Scientist: The target is a transcription elongation factor GreA/GreB C-terminal domain-containing protein from Bacteroidota: MIQAAEQEIVLTTGIYDLIKDHVRRKKVTVEEEEVLKNQLKKAKQVTRKNLPLDVVTIDTKVTVKNKTTNQEEIYTLVAPDRAKRRNNTESILSTIGLALVGCKIGDVIHWNFNTEQKELEIVNVERLV

The starting nanobody, numbered sequentially along its chain, is: QVQLQESGGGLVQPGGSLRLSCAASGSDFSANIFGWYRQPPGKQREWVATILPDGRTRYADSVKGRFAISRDNAKNTVYLQMNDLKPEDTAVYYCNALTGDGESWGQGTQVTVSS

Predicted starting complex, target first:
């Protein structure tokens, strides 16, 4: 019962290619694959310069409101080879990374995390240097 | 390149109010996303509030209902009105701008809430 953002996601070409390759290699669940393939088909691909400022991408610190628990959650999304638990960083290709990437402030998504479903609203994006 | 300068910090009693200002120069102010962040003593910097170009605002739960972010495009200035201040609001407050040319930070202004 994954429900991605209703609106078109926006990706840089590099991030688009990373996600597409990850899905092709069957690194996601069957449910995720169906949703992600549809999102990629509809995605707007842009250059880094033309990426809207409020869109989640690589090297982004994202604050979400978990609408089920009414708690804020913070995720720092980085390249897969730079994700480290001791640094509180998540791969852009992790479950949370795939759920959020390309979405913008105000988007609401529903996604499965192991056996827990979360309804998340994106409330802030901070671009890391 | 945007340059940011905060002001308005100081010492205030619990329950009091302060208004922070962030003067911006250098780029198209009306197109930028602005935010306030704070760094409490001995803690990591945390997000406080964001204002988008279209005027929409977002707040961290810890400040919702007490703080208000605003912008004055004519004066190239962003504000943070802080009401009902609590000791846990003590921090260095930073203005942040996200622009088409990158992210910019101010130098910070100290807010101390103490009896």
């Amino acid at each position: 019962m994954i429900q991605a953002a209703e609106q078109e996601i926006v990706l840089t070409t590099g991030i688009y290619d990373l996600i597409k390759d990850h899905v092709r290699r069957k690194k996601v669940t069957v449910e995720e694959e169906e949703v992600l393939k549809n999102q990629l088909k509809k995605a707007k691909q842009v250059t880094r310069k033309n990426l809207p400022l409020d869109v989640v991408t690589i090297d982004t610190k994202v604050t979400v409101k978990n609408k089920t628990t009414n708690q804020e959650e913070i995720y720092t999304l980085v390249a897969p080879d730079r994700a480290k638990r001791r640094n509180n960083t998540e791969s852009i290709l992790s479950t949370i990374g795939l759920a959020l990437v390309g979405c913008k402030i105000g988007d609401v998504i529903h996604w499965n995390f192991n056996t827990e479903q979360k309804e998340l609203e994106i409330v802030n994006v901070e671009r890391l240097v | 390149q945007v340059q940011l300068q905060e002001s308005g910090g100081g010492l205030v009693q619990p329950g009091g109010s302060l208004r922070l200002s962030c003067a911006a120069s250098g780029s198209d102010f009306s197109a930028n996303i602005f935010g306030w962040y704070r760094q409490p003593p001995g803690k990591q910097r945390e997000w406080v509030a964001t204002i988008l170009p279209d005027g929409r605002t977002r707040y961290a739960d810890s400040v919702k209902g007490r703080f208000a972010i605003s912008r004055d495009n004519a004066k190239n200035t962003v504000y943070l009105q802080m009401n009902d201040l609590k000791p846990e609001d003590t921090a260095v407050y930073y203005c942040n701008a996200l622009t088409g040319d990158g992210e910019s930070w101010g130098q910070g202004t100290q807010v101390t809430v103490s009896s």

Colleague: All structures and outcomes here are computed, with each verdict coming from a predicted interface score rather than an assay.

Scientist: What does Y59V+L98F do? The binder's Y59, in CDR2, grazes target E72, while its L98, in CDR3, packs against target L53 and R127.

Colleague: It is predicted to weaken binding greatly, and no reliable complex emerges. Phenylalanine may be too bulky for the leucine's space, but this pair cannot tell us which mutation is responsible.

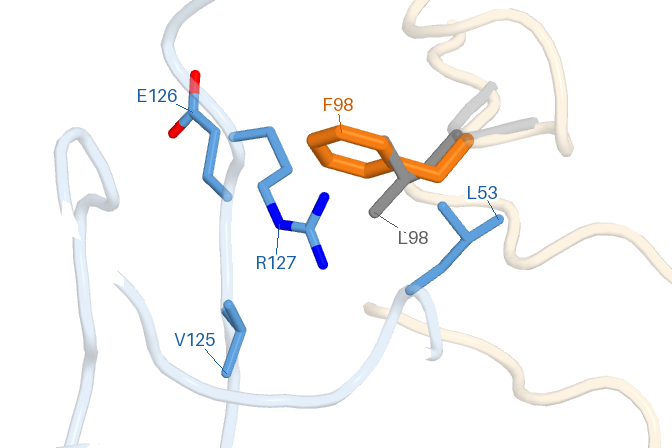
L98F beside target L53, V125, E126 and R127, with the old side chain gray, the new one orange and target residues blue. These views use one predicted model apiece and draw its polar contacts as dashes; the text follows the consensus of the predictions, so the two can differ.

Scientist: And A31T, in CDR1? The alanine only brushes target L53.

Colleague: The prediction is about level, so the parent sequence stays. Threonine makes the same glancing contact, suggesting that its extra methyl and hydroxyl find little to engage.

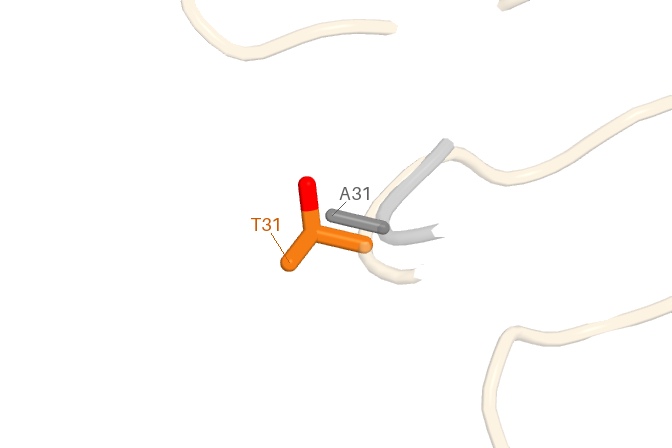
A31T, with no target residue near enough to be shown.

Scientist: How about I33T? This CDR1 isoleucine rests against L53 and D54 in a target loop.

Colleague: Predicted affinity is much lower, with no dependable pose. Threonine keeps the branching near the backbone but is smaller and more polar, so it probably covers the greasy L53 side chain less well.

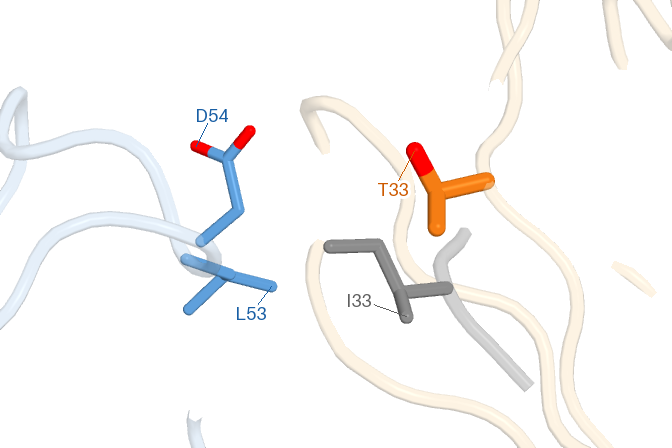
I33T with target L53 and D54.

Scientist: What about L98F alone, changing only the leucine that meets target L53 and R127?

Colleague: It comes out far behind in the prediction, again without a credible pose. This mutation is therefore enough to cause a drop like that of the earlier pair, and the effect of Y59V remains unknown. A flat, rigid ring may not fit where leucine does.

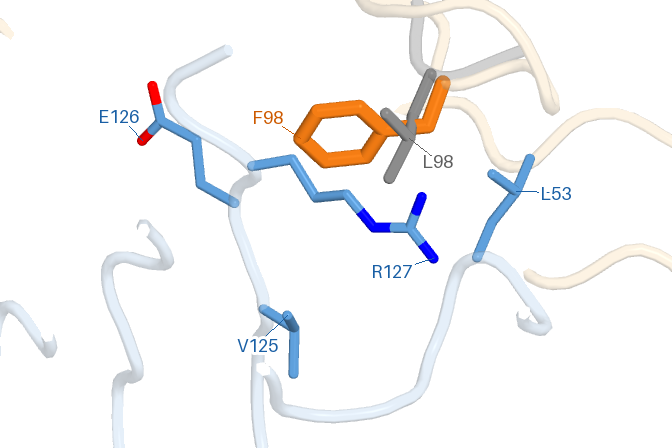
L98F on its own, with target L53, V125, E126 and R127.

Scientist: Suppose the isoleucine against target L53 and D54 becomes larger, with I33W?

Colleague: That is inferior by the score, though less severely than threonine. The complex is too uncertain to read contacts from. Since both a small polar residue and a large aromatic one lose ground, I infer that size and shape matter here, along with hydrophobicity.

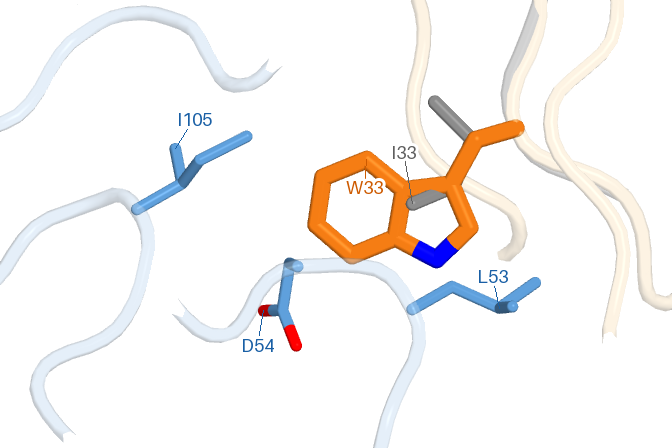
I33W laid onto the parent sequence's pose, with target L53, D54 and I105.

Scientist: Next is L98Y+T99V in CDR3. L98 lies against target L53 and R127, and T99 just skims L53.

Colleague: The pair is predicted to impair binding severely, leaving no trustworthy pose. Tyrosine may pose the same steric problem as phenylalanine, although its effect cannot be separated from the loss of the T99 hydroxyl.

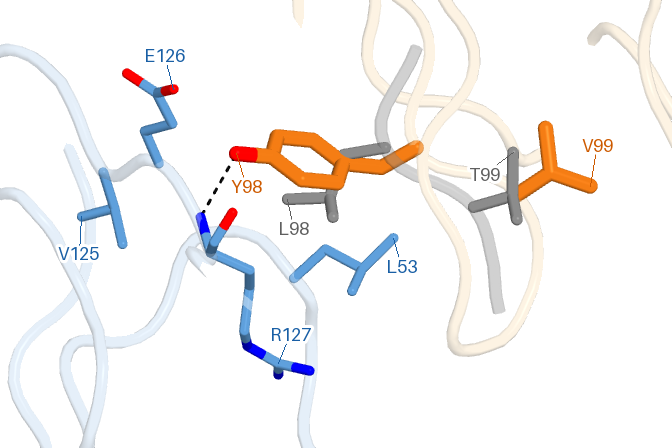
L98Y+T99V with target L53, V125, E126 and R127.

Scientist: What happens with I33V+L98V? Both original residues touch target L53, with I33 also meeting D54 and L98 meeting R127.

Colleague: This candidate is far inferior by the score and has no convincing placement on the target. Each valine is one carbon smaller than the residue it replaces. Together they may leave gaps around L53, but I cannot divide the loss between them.

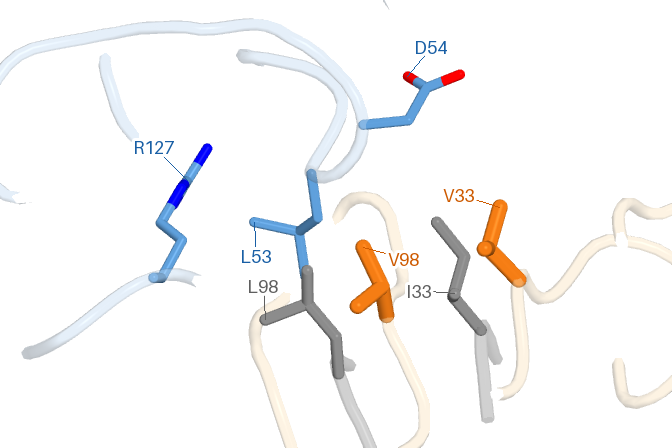
I33V+L98V with target L53, D54 and R127.

Scientist: And F34Y+R58W? F34, in CDR1, has no persistent target contact. R58, in CDR2, lies against target I105 and V123 and forms a salt bridge with E121.

Colleague: Predicted affinity is higher, and this becomes the parent sequence. W58 keeps the packing on I105 and V123, extends it to target G106 and replaces the salt bridge with a hydrogen bond to E121. Y34 still makes no regular contact. A broad ring plausibly suits this hydrophobic patch, but Y34 could contribute indirectly, so the gain belongs to the pair.

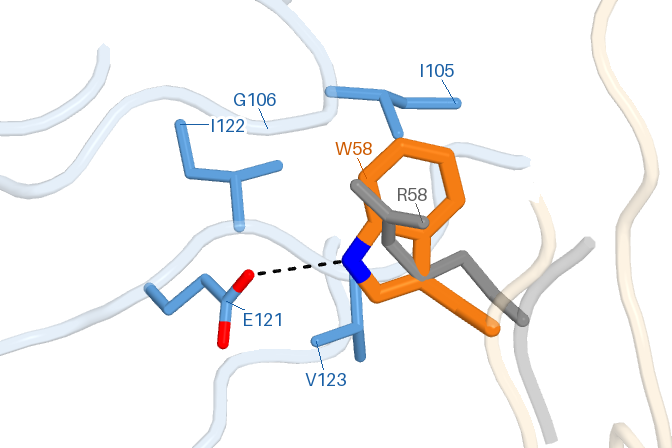
R58W with target I105, G106, E121, I122 and V123.

Scientist: From there, what about I33K+W58I? I33 contacts target L53 and D54, while W58 covers I105, G106 and V123 and hydrogen bonds to E121.

Colleague: It falls far behind in the prediction, and no reliable pose remains. Lysine might in principle pair with D54, but it also brings a charge beside L53. Isoleucine at 58 gives up the ring's broad surface. Either mutation could be costly, or both.

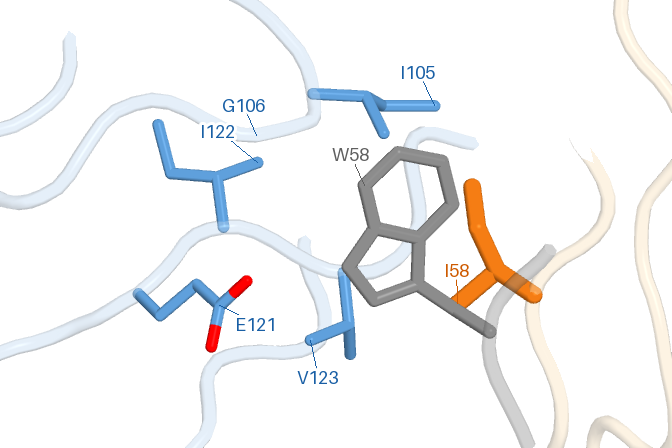
W58I with target I105, G106, E121, I122 and V123.

Scientist: Does L98I make a difference? It swaps the leucine on target L53 and R127 for its isomer.

Colleague: It is predicted to weaken binding sharply, with no dependable complex. The two residues are alike in size and hydrophobicity, but isoleucine branches closer to the backbone. Taken with L98F, this suggests that the position depends on leucine's particular shape.

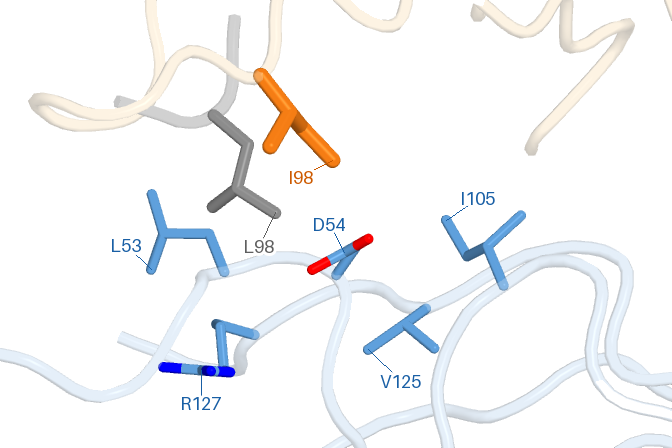
L98I with target L53, D54, I105, V125 and R127.

Scientist: What about G100A, in CDR3? The glycine makes only slight contact with target L53.

Colleague: This one is superior by the score and is carried forward. Alanine still only grazes L53, so the contacts do not explain the gain. It allows fewer backbone conformations than glycine, which might steady the loop bearing L98.

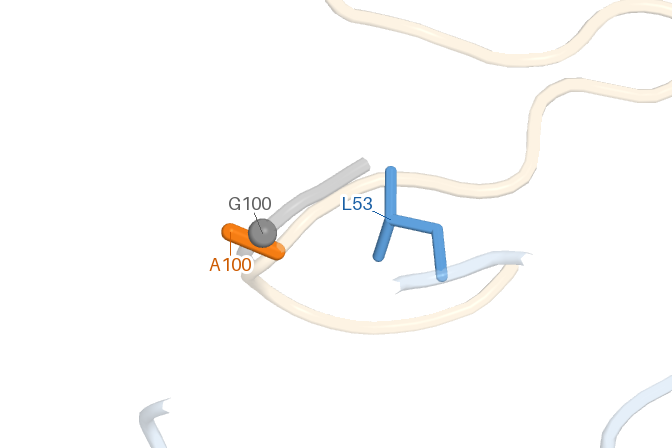
G100A with target L53.

Scientist: How does W58H fare? The tryptophan spans target I105, G106 and V123, with its hydrogen bond to E121.

Colleague: Predicted affinity is essentially unchanged, and the parent sequence keeps W58. Histidine still packs against I105 and V123 but loses the G106 contact and the hydrogen bond. A smaller ring on those hydrophobic residues is apparently enough to match tryptophan.

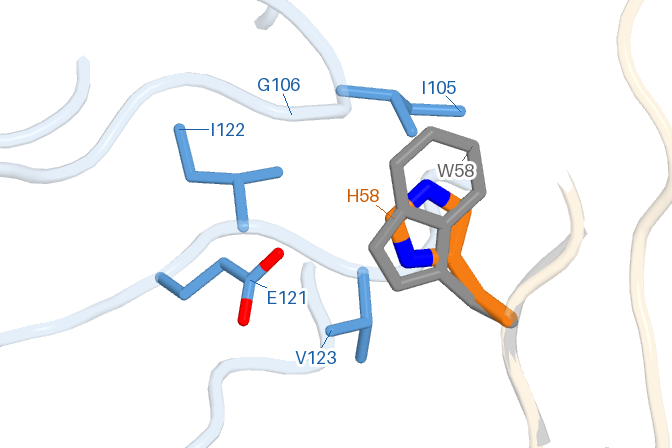
W58H with target I105, G106, E121, I122 and V123.

Scientist: And T99E, at the CDR3 threonine that lightly touches target L53?

Colleague: It is predicted to impair binding heavily, and the pose becomes unreliable. So slight a contact does not account for so large a loss. Glutamate may bring an unwelcome negative charge toward the target loop containing D54, or it may alter the conformation of CDR3.

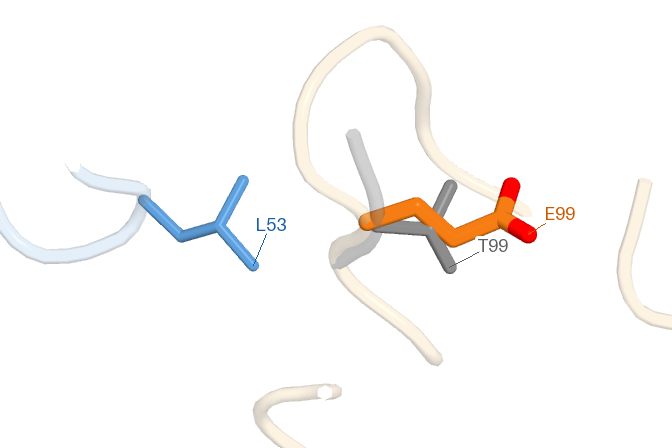
T99E laid onto the parent sequence's pose, with target L53.

Scientist: What does A31Q do to the alanine that brushes target L53?

Colleague: It comes out behind in the prediction. Glutamine makes no lasting target contact, and the binder's L52, in CDR2, loses its packing against target I105. Given that threonine is tolerated, the longer side chain may be shifting the loops or the way the nanobody sits.

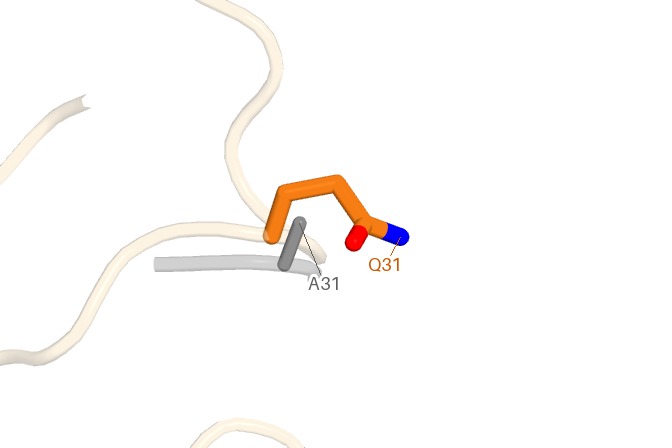
A31Q, with no target residue close enough to appear.

Scientist: What about W58Y? Again, the tryptophan lies over target I105, G106 and V123 and hydrogen bonds to E121.

Colleague: It is predicted to strengthen binding, making it the new parent sequence. Tyrosine retains all those contacts and also packs against E121. Elsewhere, the binder's R56 and D61 gain hydrogen bonds to the backbone of target G106 and E72, respectively, and L98 trades target R127 for D54. The binder's I33 leaves L53, and its R45 loses a salt bridge with target E126. The six-membered ring may let the whole interface settle a little differently.

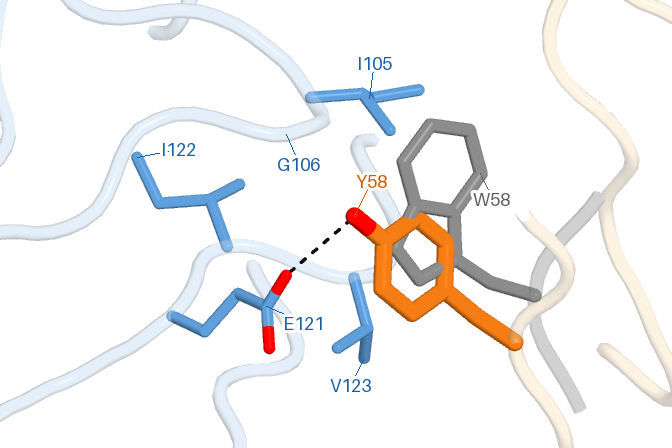
W58Y with target I105, G106, E121, I122 and V123.

Scientist: And N32G? This CDR1 asparagine has no consistent contact with the target.

Colleague: The candidate comes out ahead in the prediction, so G32 joins the parent sequence. Glycine makes no consistent contact either, leaving no direct explanation at the interface. Its backbone freedom might help CDR1 position the neighboring I33.

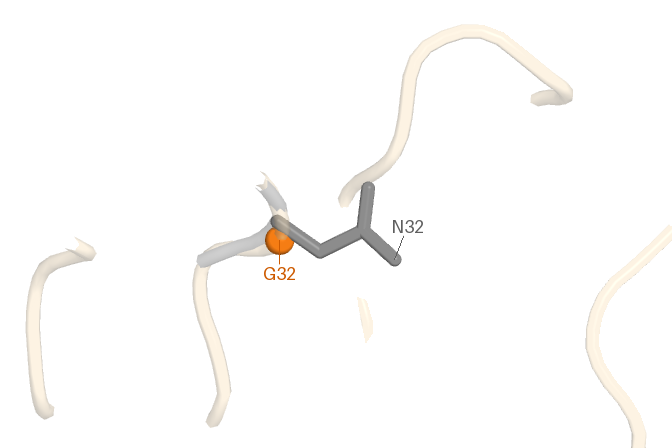
N32G, with no target residue within drawing range.

Scientist: What happens with Y58F? The tyrosine now packs against target I105, E121 and V123 and hydrogen bonds to E121.

Colleague: The two are about equal by the score, and Y58 is retained. Phenylalanine packs against I105, G106, E121 and V123 without the hydrogen bond. As with histidine, losing that bond has no clear cost, suggesting that the fit of the ring matters more.

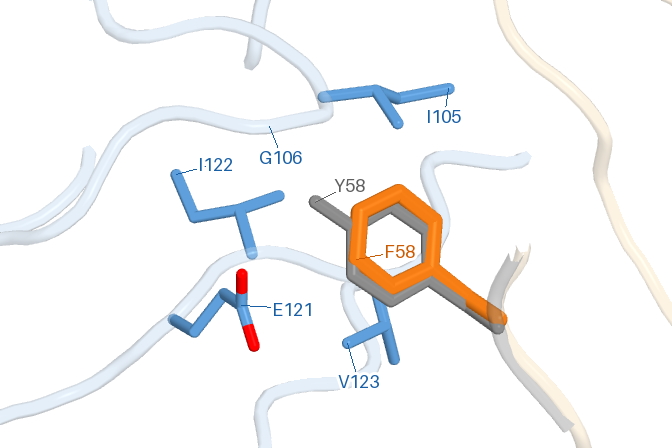
Y58F with target I105, G106, E121, I122 and V123.

Scientist: Which design is best overall?

Colleague: The one carrying N32G+F34Y+R58Y+G100A. It has a confidently modelled interface and is far superior to the start by the score. Its sequence is: QVQLQESGGGLVQPGGSLRLSCAASGSDFSAGIYGWYRQPPGKQREWVATILPDGRTYYADSVKGRFAISRDNAKNTVYLQMNDLKPEDTAVYYCNALTADGESWGQGTQVTVSS

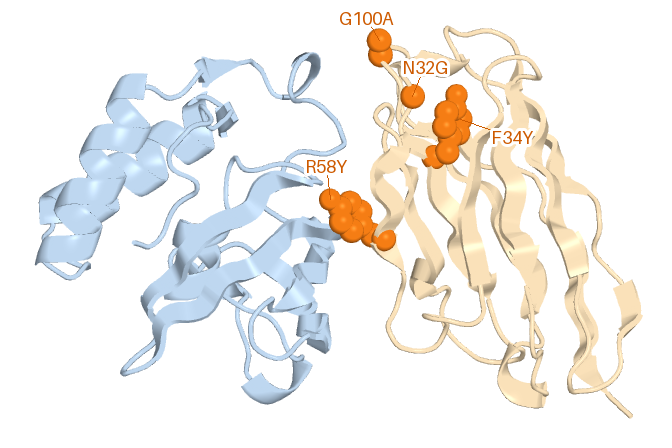
The final complex, with the target pale blue, the binder pale orange and side chains that differ from the start as orange spheres.

Scientist: So what does this target want from a binder?

Colleague: The predictions favor closely fitted aliphatic side chains at the target's L53 and D54 loop, supplied by the binder's I33 and L98. Over target I105, V123 and E121, they favor an aromatic ring at binder position 58, preferably tyrosine or phenylalanine, with the binder's L52 and R56 engaging I105 and G106 alongside it.

The nanobody framework also carries much of the modelled interface, against the target's strands. Its Y37 and W47, together with T50 in CDR2, hydrogen bond to target N124. W47 packs against target T63 and V123, Y37 against E126, and the binder's D61 forms a salt bridge with target K65. These binder residues are not varied, so their ideal side chains remain unknown.

At the edges of the binder's site, the predictions favor alanine or threonine at 31, glycine at 32 and alanine at 100. They argue against glutamine at 31, glutamate at 99, threonine or tryptophan at 33, and replacing L98, even with a residue as similar as isoleucine.